Engineer: The site on this DUF2147 domain-containing protein from Rhizobiaceae mixes acidic side chains with exposed hydrophobic ones, largely on loops. How does a binder cover the greasy patches while accommodating the charges beside them?

The target is: MKLSVSATLGTAALFCALHGPVLANDSTYTDLDLDKCKTVASDDMGAIMLCSGYKDYQVHFAEGDLRQSVFYGPLDKKWQEQGFESFEPFNHVGAKIEWRLDGSGKPFAAILRWFLENVGPEGEPTEASTGQALVVSRVAQREDGLGCVVGYVDALANPNANEIARKIADEEARNFAGGHQEAVWHGKRGDKASEPTHVFPDGFPQQ

The starting 81-residue minibinder is: MTLIVSTALLPDGSWQVRVTDKDTGKITWFVLTPDELREKIKELVKESGGNVEVLSNNPKLEEILNSADLRGLNIKVKIPN

Analyst: Each mutant is built on the best design so far, the incumbent, and compared with it. All structures and effects on binding here are computed, not measured. Mutations always refer to the binder.

Engineer: Is L55F+K78R likely to harm binding?

Analyst: No, it is predicted to help, and it becomes the incumbent. On strand 4, phenylalanine lies against target M45 and D65, as leucine does. On strand 5, arginine keeps lysine's salt bridge to target D44 and contact with M45. Binder S6 gains a hydrogen bond to target D65, while binder E53 leaves target M45. The larger side chains may fit this patch better, but neither can be credited alone.

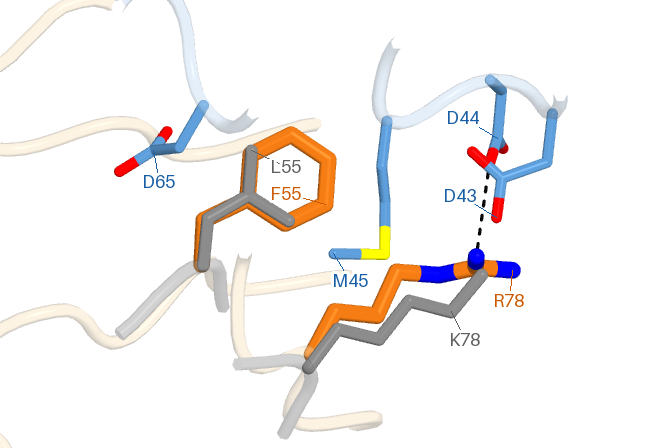
L55F and K78R near target D43, D44, M45 and D65, with old side chains gray, new ones orange and target residues blue. Only one of the repeated predictions is pictured each time, with dashes for its possible hydrogen bonds; some don't hold up in repeat predictions, and the text doesn't count them.

Engineer: Does N58E+R78P bind more tightly than the incumbent?

Analyst: No, predicted binding is essentially unchanged, so the incumbent stays. Binder loop residue 58 loses its marginal contact with target E88, and proline trades target D44 and M45 for G64. Binder L9 also loses its backbone hydrogen bond to target E88. The contacts don't explain why these losses cost so little.

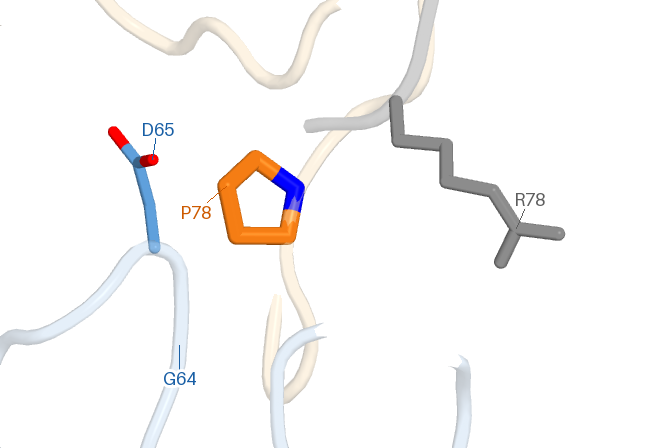
R78P near target G64 and D65, with the old binder laid onto the new pose.

Engineer: Does F30Q enhance binding?

Analyst: No, modelled binding is unaltered, and F30 stays. This strand 3 phenylalanine only grazes target G123, and glutamine makes no lasting contact, so there is probably little to lose.

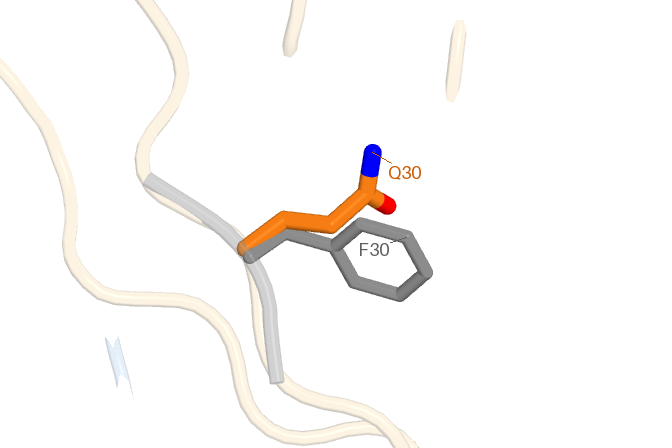
F30Q, with no target residue close enough to draw.

Engineer: What would you expect T7Q to do to binding strength?

Analyst: Probably nothing, by the prediction, so T7 stays. Both residues hydrogen-bond to target R67 through the strand 1 backbone, which may explain the indifference to the side chain. Binder A8 loses contact with target F90 at no evident cost.

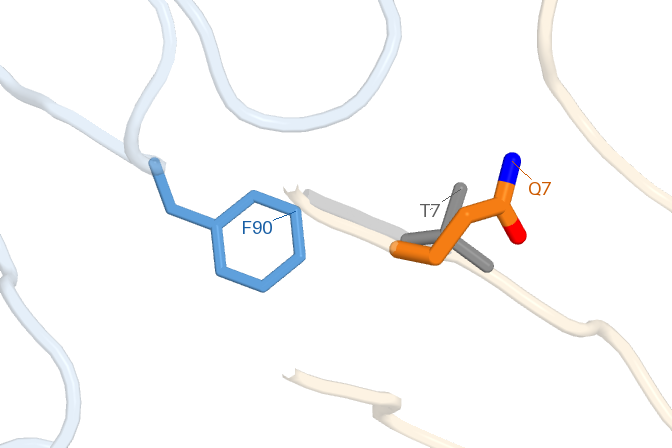
T7Q with target F90.

Engineer: Does R18E+R78K improve complementarity at the interface?

Analyst: No, predicted binding is far worse, and the mutant is dropped. On strand 2, glutamate still rests against target L66 and F90, while lysine at 78 keeps target M45 but loses the D44 salt bridge. Binder Q16 and W29 both let go of target G123. Swapping a positive charge for a negative one beside an acidic surface is a plausible cause, though the pair doesn't isolate it.

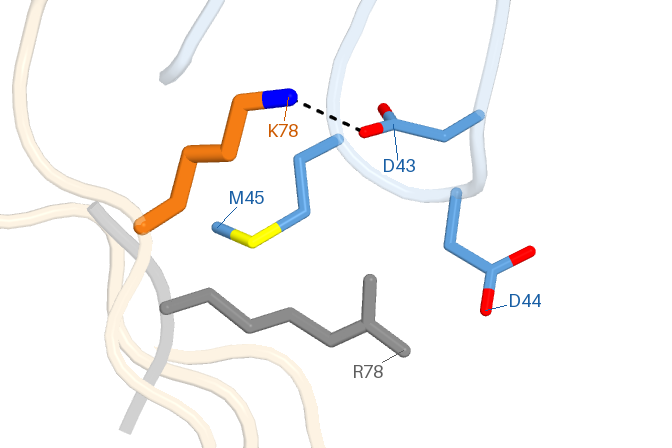
R78K near target D43, D44 and M45.

Engineer: Is Q16Y+F55Y better, worse or the same?

Analyst: Far worse in the prediction, so the incumbent stands. On strand 2, tyrosine 16 keeps target F90 and V119 and adds P125, but hydrogen-bonds to E124 instead of the G123 backbone. Tyrosine 55 retains target M45 and D65. Meanwhile binder W29 loses target F90, and binder R78 loses target M45. A ring at 16 may crowd its neighbours, or the hydroxyl at 55 may be poorly accommodated.

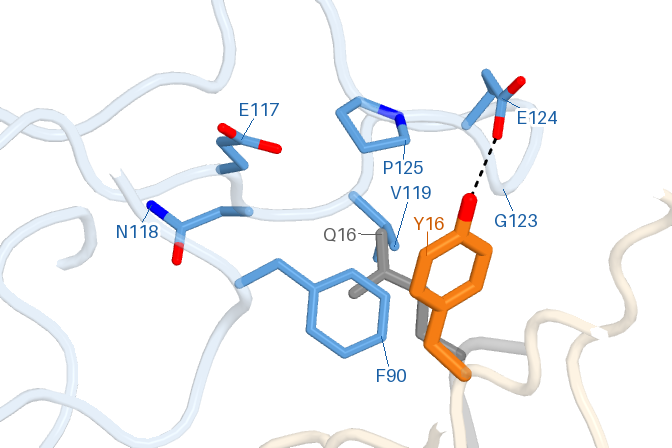
Q16Y among target F90, V119, G123, E124 and P125.

Engineer: Is S6L+V31F likely to be harmful?

Analyst: Yes, a large loss is predicted, and neither mutation is kept. On strand 1, serine touches target F90 and hydrogen-bonds to D65. Leucine contacts both, plus target M45 and L66, but has no hydroxyl for that bond. On strand 3, phenylalanine settles against target V119, which valine only brushes. Binder L9 loses its backbone bond to target E88, and binder R18 and R78 lose target F90 and M45, respectively. The added bulk may shift the sheet.

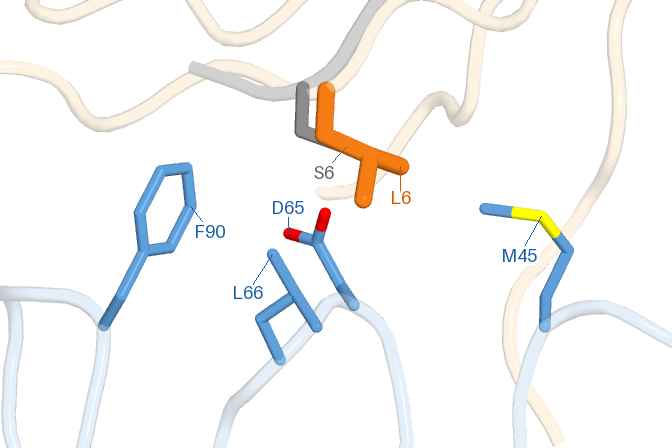
S6L near target M45, D65, L66 and F90.

Engineer: Does R18L+W29H bind more tightly than the incumbent?

Analyst: No, computed binding is much weaker, and it is discarded. Leucine preserves arginine's contacts with target L66 and F90, without the charge. On strand 3, tryptophan spans target F90, G123, E124 and P125, whereas histidine reaches only E124. Binder V31 picks up target G123, but binder Q16 loses its hydrogen bond there. Losing the broad ring, the charge or both could be responsible.

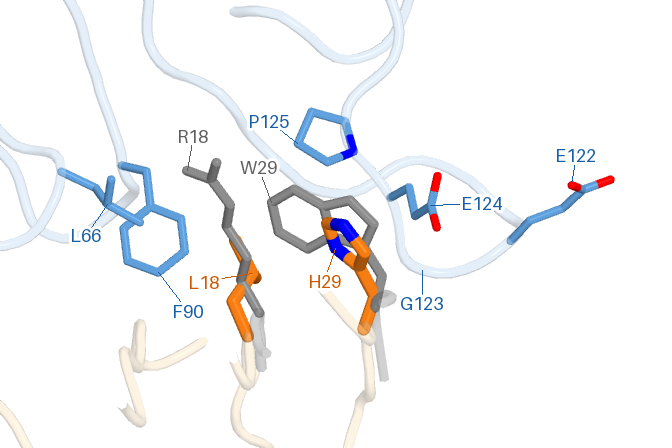
R18L and W29H with target L66, F90 and E122 through P125.

Engineer: Does L10V enhance binding?

Analyst: Yes, it is predicted to, and this mutant is the new incumbent. Valine on strand 1 touches target V119, as leucine does. Binder V31 now meets that residue too, and binder Q16 gains a hydrogen bond to the target E117 backbone. Valine suits strands, and its shorter side chain may let the target loop sit closer.

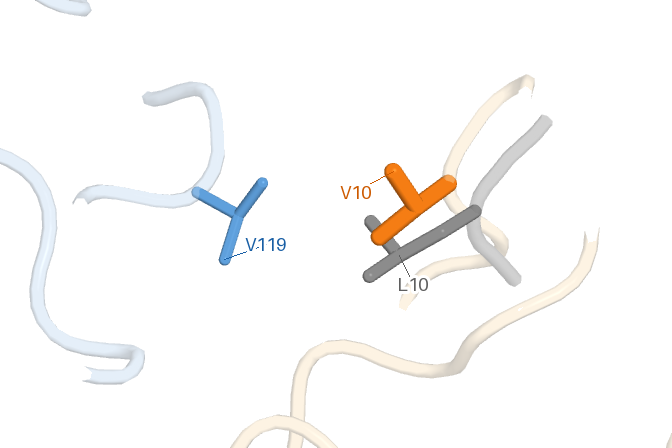
L10V beside target V119.

Engineer: What do you expect from R78K alone?

Analyst: Probably no change in modelled binding, so R78 stays. Lysine keeps the salt bridge to target D44 but loses M45. Binder V31 gains target E122, and binder R18 loses target F90. This tolerance points to R18E as the likelier problem in the earlier pair, although the background now differs.

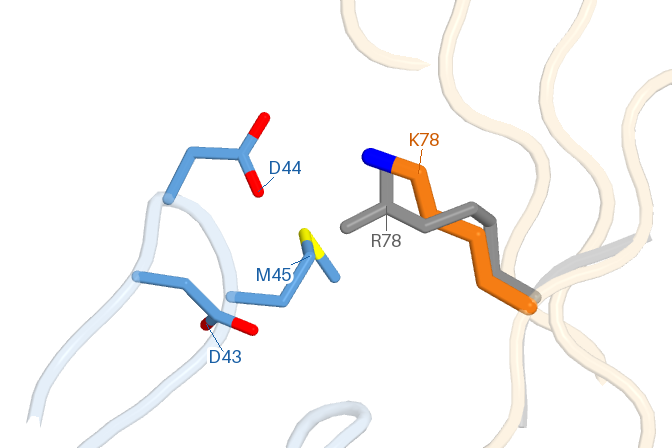
R78K alongside target D43, D44 and M45.

Engineer: Does W29T+F55R improve complementarity?

Analyst: No, predicted binding worsens, and the incumbent holds. Threonine gives up tryptophan's broad coverage and merely skims target E124. Arginine retains target M45 and D65, adding a salt bridge to D44 and a hydrogen bond to its backbone. Binder Q16 loses its bonds to the target E117 and G123 backbones. The lost loop contacts seem to outweigh the new charge pairing.

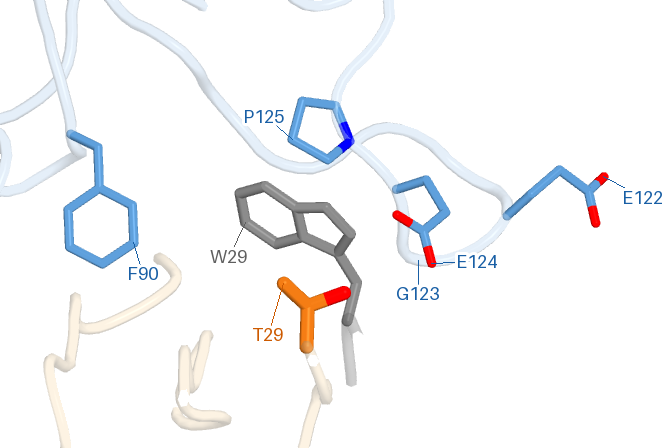
W29T with target F90 and E122 through P125.

Engineer: Is S6M better, worse or the same?

Analyst: About the same in the prediction, so S6 stays. Methionine keeps target F90 and exchanges the D65 hydrogen bond for contact with L66. Binder N57 bonds to target D65 instead, perhaps compensating, though binder A8, Q16 and P80 lose target F90, E117 and G64, respectively. Size at position 6 therefore seems insufficient to explain S6L+V31F.

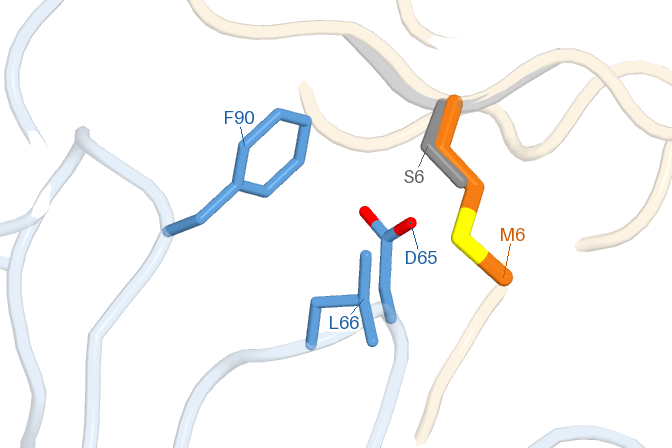
S6M near target D65, L66 and F90.

Engineer: Is F55L likely to harm binding?

Analyst: No, it is expected to be neutral, and F55 is retained. Either hydrophobic side chain covers target M45 and D65. Each half of L55F+K78R can thus be undone singly here, leaving the source of that gain unresolved.

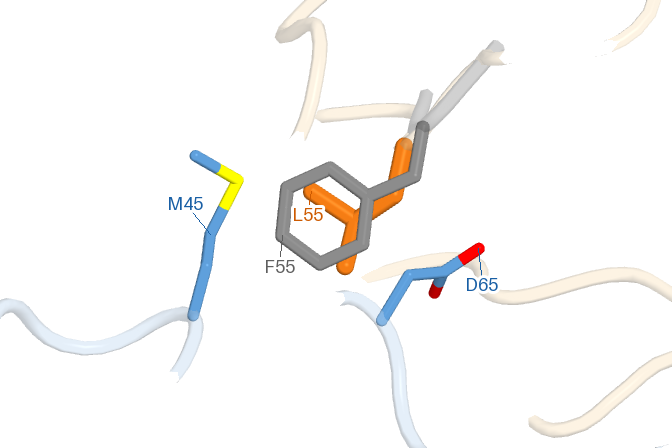
F55L beside target M45 and D65.

Engineer: Does V52L+N57S bind more tightly than the incumbent?

Analyst: Yes, predicted binding is tighter, and both mutations carry forward. Neither valine nor leucine at 52, on strand 4, holds any contact with the target. In the binder loop, asparagine 57 grazes target R67, and serine grazes D65 as well. Binder Q16 loses its bond to target E117. These contacts don't account for the gain.

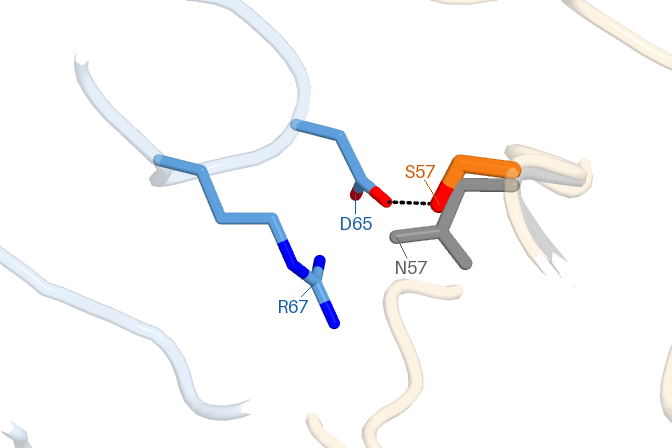
N57S near target D65 and R67.

Engineer: Does W15F enhance binding?

Analyst: No, computed binding is about level, and W15 stays. Neither ring on strand 2 engages the target consistently, which may explain the tolerance. Binder V31, N58 and P80 lose target V119, E88 and G64, respectively, without apparent penalty.

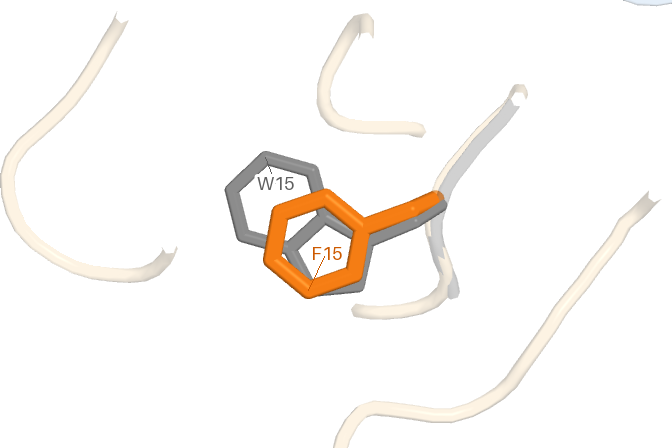
W15F, with no target residue near enough to show.

Engineer: Which design is best overall?

Analyst: L10V+V52L+L55F+N57S+K78R, which is predicted to bind far better than the start and has a confidently modelled interface.

Its sequence is: MTLIVSTALVPDGSWQVRVTDKDTGKITWFVLTPDELREKIKELVKESGGNLEVFSSNPKLEEILNSADLRGLNIKVRIPN

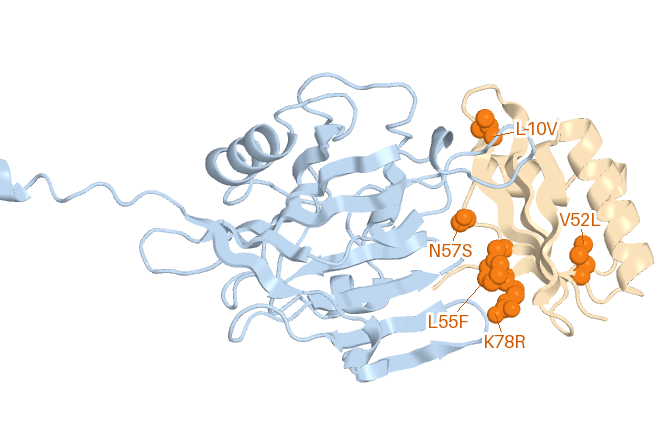
The final complex, with the target pale blue, the binder pale orange and side chains that differ from the start as orange spheres.

Engineer: What does this target want from a binder?

Analyst: The predictions favor a strand whose backbone, at binder T7 and L9, bonds to target R67 and E88, while binder S6, A8, Q16, R18 and W29 surround target F90. The target loop from V119 to P125 appears to suit a broad aromatic at binder position 29, a hydrogen-bonding glutamine at 16 and a compact hydrophobe at 10, where valine is the only gain isolated to one mutation.

They also favor a hydrophobe at binder position 55 against target M45. Positive charges at binder 22 and 78 pair with target D44, though the bridge from 78 looks dispensable. Leucine 52 and serine 57 in the binder help as a pair, for unclear reasons.

The predictions argue against shrinking binder W29, removing or reversing the charge of R18, and the bulkier pairs Q16Y+F55Y and S6L+V31F. Each warning comes from a double mutant, so the blame on any single position remains an inference.